The starting design is a nanobody directed at a GCN5-related N-acetyltransferase family protein from Sphingobium.

Target sequence: MDELQNVRDNEGEGRYELEGEGGTAIATYDRRDGALVFTHTQVPKALEGQGIASRLIAGALADVREKGLKVVPLCGFVAGYLDRHPEDQDLLALDAPG

Starting nanobody: EVQLQASGGGLVQAGGSLRLSCAASGRTSGILLSAWFRQAPGKEREFVTAIFRSGRSPSYTDSVKGRFTISRDNAKNTVYLEMNSLKPEDTAVYYCATIARRAGYSDPYGPAEEYWGQGTQVTVSS

Backbone model:
Amino acid sequence: MDELQNVRDNEGEGRYELEGEGGTAIATYDRRDGALVFTHTQVPKALEGQGIASRLIAGALADVREKGLKVVPLCGFVAGYLDRHPEDQDLLALDAPG
Amino acid sequence: EVQLQASGGGLVQAGGSLRLSCAASGRTSGILLSAWFRQAPGKEREFVTAIFRSGRSPSYTDSVKGRFTISRDNAKNTVYLEMNSLKPEDTAVYYCATIARRAGYSDPYGPAEEYWGQGTQVTVSS
């Protein structure tokens, strides 16, 4: 296992970041009423198959929980991550129209 | 896109049971998850439970564990919430919602959108 590489909340850009060998994986979000709306996940091709996207989302969700926020998974990868990790499904929020 | 119809609410005495239904129509193949939320008068809408595409072990908010069960009938594109041992505290408008991939996007990292049904009232008298 790699040494600790912390997932970072880049608030200025509205994204979580995790650096790996050969690039940075990102999860882009918009902030809304007590929640982060995840809209896009991007993994450099050099990092595919290494579990980096899952580690990125795991770290992002841990940070969301620490901040008392919820998650709106408007990104297929984040929705899939929650599908595979029932322990994080309590973070789910779906925003009302409006 | 996706249209949701929630039904099955009503008035029931404490200790009773109800089954709510959430029927989906339209582009249902893109649905990634379906969820139940509820909102009691004067309170914020709260998560109750969700069922994801895989159908793996759904999670429940603590106050309904052991009493509520979510399930899915893929042939009818319908999600159910079986509510047993109902308490006055369960009184709320219950909403079903989905997350579905945006049409034209098959990329696993791509965008999704949320859809909501009309609420159905559940009232539990003591």

Residues are numbered sequentially along each chain, not by an antibody scheme. The structures are computed, and every effect on binding comes from a calculation on the interface rather than an experiment.

The nanobody's CDR3 runs along the target's Leu74 to Phe77, forming backbone hydrogen bonds through Pro108, Gly110 and Ala112. CDR2 meets the target's Leu82, Asp83 and Gln89, while CDR1 touches Ala79 and Leu92. The framework residues Phe37, Phe47 and Trp116 receive the target's tail, from Leu92 onward. This design is the first incumbent, the best so far, from which each variant is made and against which it is judged.

What happens with Ser59→His in CDR2 and Ala112→Ser in CDR3? The variant is expected to be a weaker binder. Ser59 hydrogen-bonds to the target's Gln89; histidine bonds there through the backbone and also lies against Gln89 and Asp90. Ser112 keeps alanine's contacts with the target's Leu74. A hydroxyl may suit that nonpolar neighbour poorly, but either substitution could be responsible.

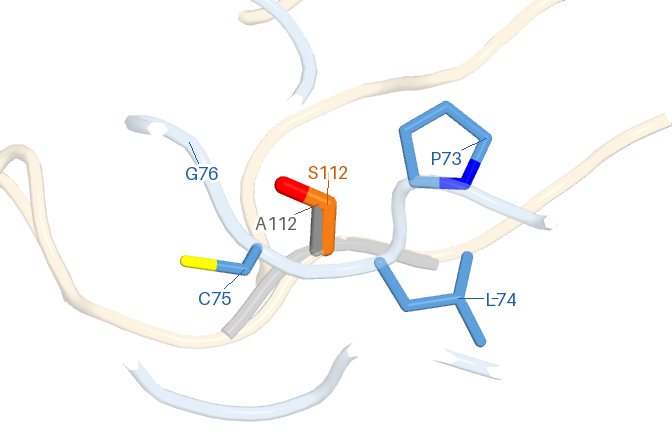
Ala112→Ser beside the target's Leu74, Cys75 and Gly76, with the old side chain gray, the new one orange and target residues blue. These views use one predicted model apiece and draw its polar contacts as dashes; only those that persist from model to model count as bonds in the text.

How does Leu33→Thr in CDR1 fare? It is predicted to destabilize the complex greatly. Leucine rests against the target's Leu92, whereas threonine only grazes Leu92 and Ala79, and the nanobody's Trp116 loses its hydrogen bond to the Asp95 backbone. The shorter, more polar side chain probably leaves a hydrophobic space unfilled.

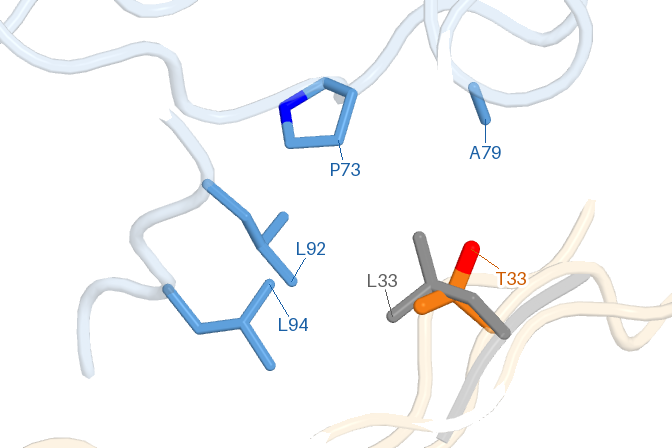
Leu33→Thr with the target's Ala79, Leu92 and Leu94.

Does Ile99→Leu in CDR3 make a difference? The substitution is expected to reduce affinity. Both isomers touch the target's Pro73, but leucine trades Leu94 for Leu74, and the nanobody's Leu32 loses contact with Ala79. With size and hydrophobicity conserved, the cost presumably comes from how the shifted branch fits these particular surroundings.

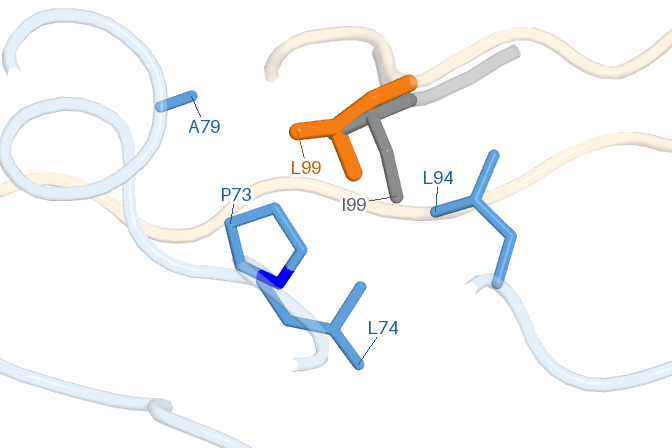
Ile99→Leu among the target's Pro73, Leu74 and Leu94.

What follows from Ser54→Asn in CDR2? A much weaker binder is expected. Serine hydrogen-bonds to the target's Asp83 through both its backbone and its hydroxyl. The variant cannot be placed on the target with confidence, so its contacts are unknown. Asparagine can also donate hydrogen bonds, but its longer reach may not suit this spacing.

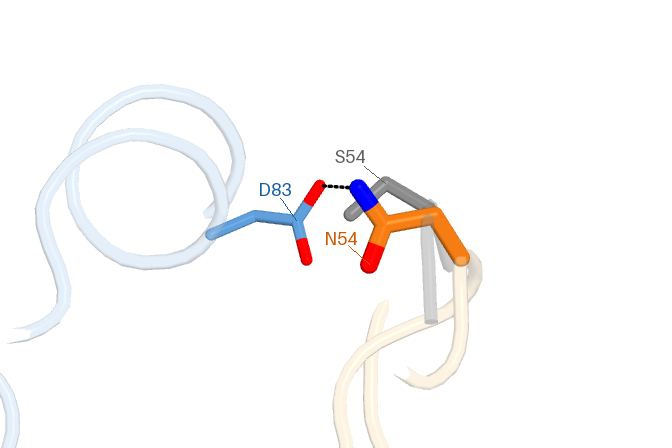
Ser54→Asn near the target's Asp83.

What about Ser57→Thr in CDR2 with Tyr109→Ser in CDR3? Predicted affinity is essentially unchanged. Position 57 only brushes the target with either side chain. Tyr109 covers the target's Thr41, Val43 and Phe77 and has a backbone hydrogen bond to His40; serine retains just the Phe77 contact, but bonds backbone to backbone with Gly76 and Phe77. Elsewhere, the nanobody's Pro108 and Trp116 lose hydrogen bonds and Glu114 leaves Leu94. The rearranged backbone pairing may make up for these losses.

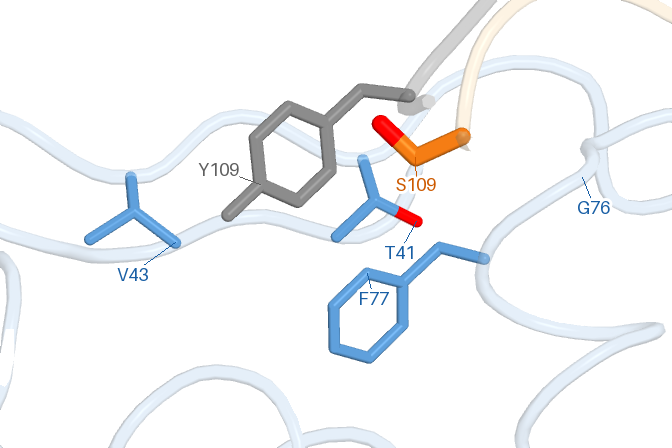
Tyr109→Ser with the target's Thr41, Val43, Gly76 and Phe77.

How does the complex respond to Ala35→Tyr in CDR1 and Phe52→Tyr in CDR2? The pair is predicted to destabilize it. Tyr52 meets the target's Leu82, Asp83 and Gln89 just as phenylalanine does. Tyr35 reaches Leu94, which alanine scarcely touches, but the nanobody's Ile99 and Trp116 lose that leucine, and Trp116 also loses its bond to Asp95. The added ring may displace existing contacts, although its effect cannot be separated from that of Tyr52.

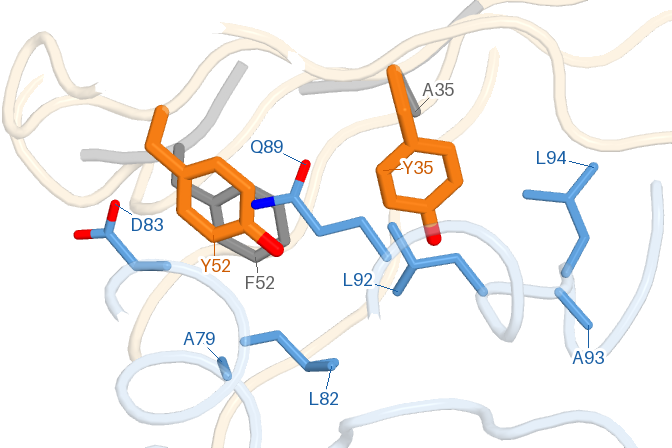
Phe52→Tyr and Ala35→Tyr with the target's Leu82, Asp83, Gln89 and Leu94.

What comes of Ser29→Asp in CDR1 with Ser57→Ile in CDR2? Together they are expected to enhance affinity, and this variant becomes the incumbent. Neither new side chain holds a consistent contact with the target, so the effect appears indirect. The nanobody's Arg56 now hydrogen-bonds to the Asp83 backbone and lies against Pro86, while Leu33 gains the target's Leu94. Glu114 and Trp116 give up Leu94, and Trp116 loses its bond to Asp95. The contacts do not reveal which substitution drives this shift.

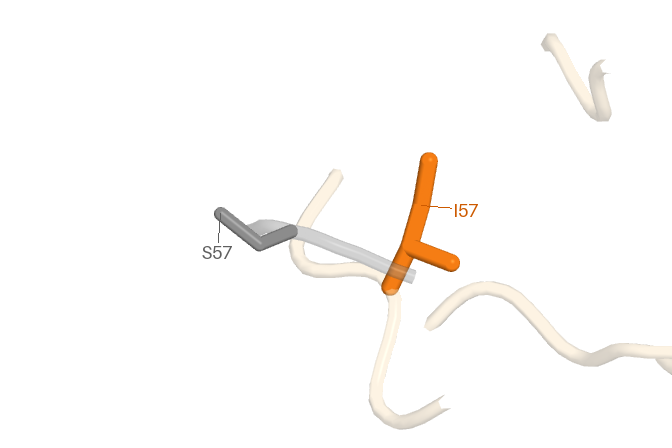
Ser57→Ile, with the old binder laid onto the new pose and no target residue close enough to be drawn.

What does Ile99→Leu do in this new background? It is again expected to give a weaker binder. Isoleucine now spans the target's Pro73, Leu74 and Leu94, and leucine lets go of Leu74. Thinner coverage of this hydrophobic patch may be the cost here.

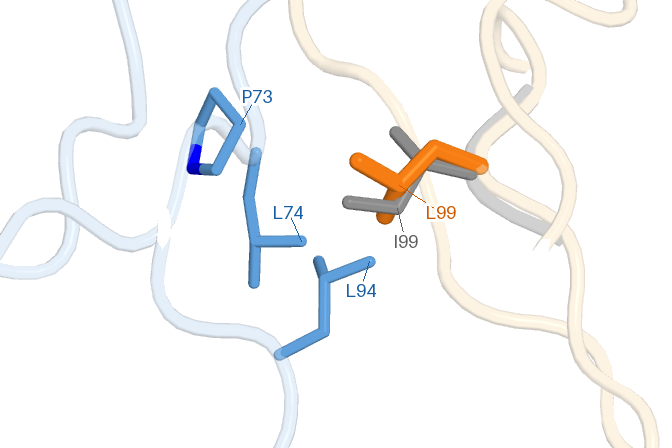
Ile99→Leu beside the target's Pro73, Leu74 and Leu94.

And if Ile99→Leu is accompanied by Arg102→Leu, also in CDR3? The combination is expected to reduce affinity. This time Leu99 keeps the target's Pro73 and Leu74 but misses Leu94, and position 102 has no lasting contact before or after. The nanobody's Leu33 gains Leu92 and Glu114 regains Leu94, evidently without enough benefit to compensate.

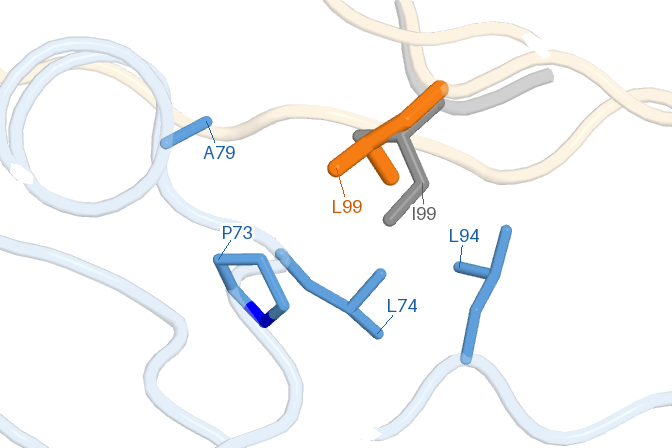
Ile99→Leu with the target's Pro73, Leu74, Ala79 and Leu94.

How do Ser54→Gly and Arg56→Leu fare together in CDR2? The complex is predicted to be far less stable. Gly54 loses serine's hydrogen bonds to the target's Asp83, and Leu56 keeps none of arginine's contacts with Asp83, Pro86 and Gln89. Some contacts with Gln89 and the tail appear elsewhere, while others with Leu94 and Cys75 vanish. Leaving Asp83 without these partners is a plausible cause, consistent with the result for Asn54, though Gly54 is not tested alone.

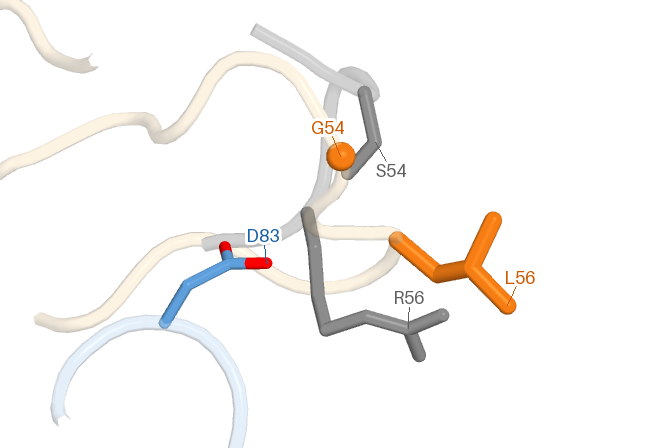
Arg56→Leu and Ser54→Gly near the target's Asp83, with the old binder laid onto the new pose.

What is the effect of Pro58→Gln in CDR2 with Gly110→Asn in CDR3? They are expected to reduce affinity sharply. In the incumbent, Pro58 sits against the target's Gln89 and Leu92, and Gly110 pairs its backbone with Gly76. The variant has no reliable modelled position. Proline restricts a backbone and glycine permits unusual turns, so either replacement could disturb its loop.

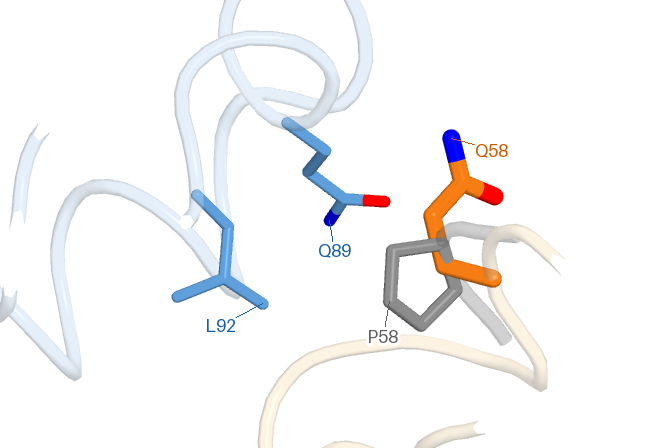
Pro58→Gln by the target's Gln89 and Leu92, with the variant laid onto the earlier design's pose.

What does Glu114→Leu in CDR3 bring? The variant is expected to be a stronger binder and takes over as incumbent. Glutamate lies against the target's Leu74, whereas leucine only skims Leu74 and Asp95, and the nanobody's Arg56 loses its bond to Asp83. Added contact therefore does not explain the gain. Removing a negative charge from beside a hydrophobic residue and the acidic Asp95 might.

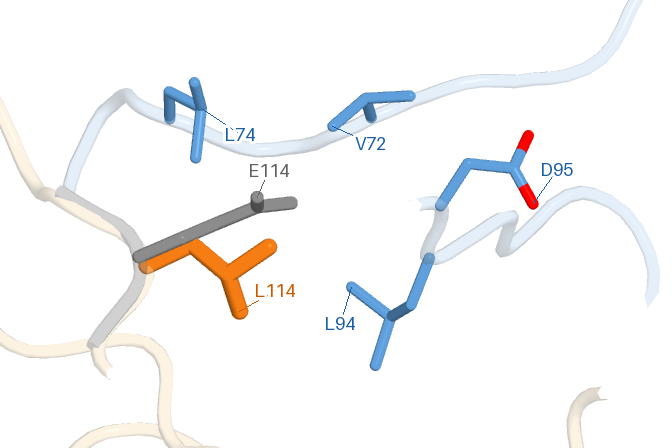
Glu114→Leu with the target's Val72, Leu74, Leu94 and Asp95.

Where do Tyr109→His and Ala112→Gly take CDR3? They are predicted to destabilize the complex severely. His109 stays on the target's Thr41 and Phe77 and adds a backbone bond to Thr41, but loses Val43 and Ala53. Gly112 keeps its backbone bond to Leu74 while giving up alanine's close fit against Leu74 and Cys75. The nanobody's Arg101 also leaves Gly76, though Arg56 recovers its bond to Asp83. Since an earlier variant tolerates Ser109, losing the tyrosine may not be the whole explanation.

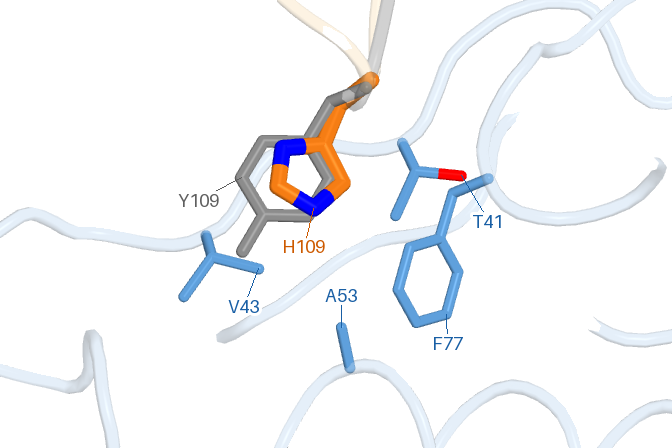
Tyr109→His with the target's Thr41, Val43, Ala53 and Phe77.

What happens when Arg56→Ser in CDR2 is paired with Ile99→Leu? This pair is predicted to stabilize the complex, and the incumbent now carries both. Arginine merely rests against the target's Pro86 and Gln89, whereas serine hydrogen-bonds to Gln89. Leu99 retains only Pro73, and the nanobody's Tyr109 regains its backbone bond to His40. Leucine's earlier showings make Ser56 the tempting explanation, but neither substitution is isolated in this background, where leucine may fit differently.

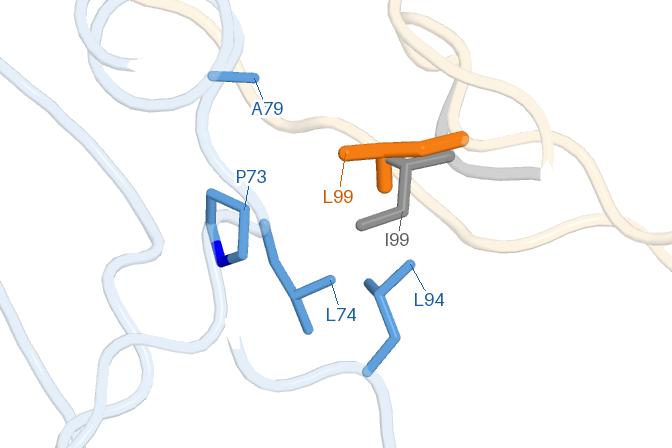
Ile99→Leu near the target's Pro73, Leu74, Ala79 and Leu94.

What results from Ser56→Lys in CDR2 and Ala112→Asp in CDR3? The variant is expected to be a far weaker binder. Lysine exchanges the hydrogen bond to the target's Gln89 for one to the Asp83 backbone and a contact with Pro86. Asp112 keeps alanine's contacts and adds a bond to the Gly76 backbone, but the nanobody's Gly110 and Arg101 both lose Gly76, which Leu32 now touches. A carboxylate in this snug site may be costly to bury and may disrupt the backbone pairing, though lysine could contribute too.

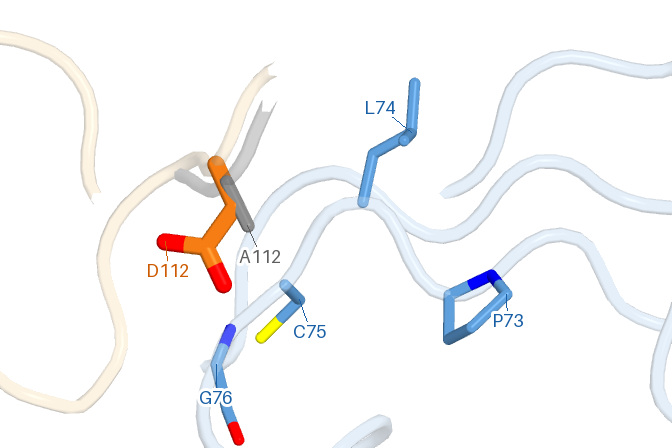
Ala112→Asp against the target's Leu74, Cys75 and Gly76.

How does Ala112→Gly behave alone? It is expected to reduce affinity. The backbone bond to the target's Leu74 survives, but the close contact with Leu74 and Cys75 disappears with the methyl group. The nanobody's Pro58 gains Gln89 and Leu99 gains Leu74, without making up the difference. Alanine probably fills a small nonpolar space, and it may also keep the loop stiffer.

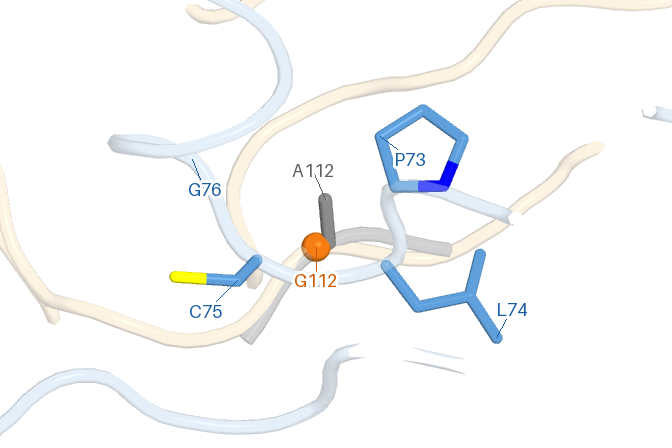
Ala112→Gly beside the target's Pro73, Leu74, Cys75 and Gly76.

The best design overall carries Ser29→Asp, Arg56→Ser, Ser57→Ile, Ile99→Leu and Glu114→Leu. Its interface is modelled with confidence, and it is expected to be a much stronger binder than the starting nanobody.

Final nanobody: EVQLQASGGGLVQAGGSLRLSCAASGRTDGILLSAWFRQAPGKEREFVTAIFRSGSIPSYTDSVKGRFTISRDNAKNTVYLEMNSLKPEDTAVYYCATLARRAGYSDPYGPAELYWGQGTQVTVSS

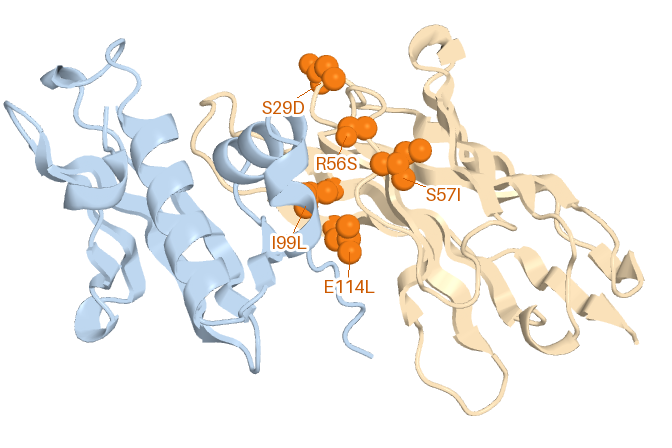
The whole final complex, with the target pale blue, the binder pale orange and side chains that differ from the start as orange spheres.

Against this target, the predictions favor a CDR3 that pairs its backbone with Leu74, Gly76 and Phe77, keeping glycine at nanobody position 110 and alanine at 112. Tyr109 covers the target's Val43 and Ala53, although a variant with serine there holds level. In CDR2, they favor Ser54 for the target's Asp83, Ser56 for Gln89, and Phe52 and Pro58 against the surface around Gln89 and Leu92. The target's tail is best met by hydrophobic side chains, notably Leu33 alongside the framework aromatics, with leucine preferred to glutamate at 114. Position 99 stays aliphatic, and leucine there appears in an improved variant only together with Ser56.

The clearest things to avoid are threonine at nanobody position 33, asparagine at 54 and glycine at 112. Paired substitutions also caution against a polar or charged residue at 112, a bulky ring at 35, and replacing Pro58 and Gly110 together.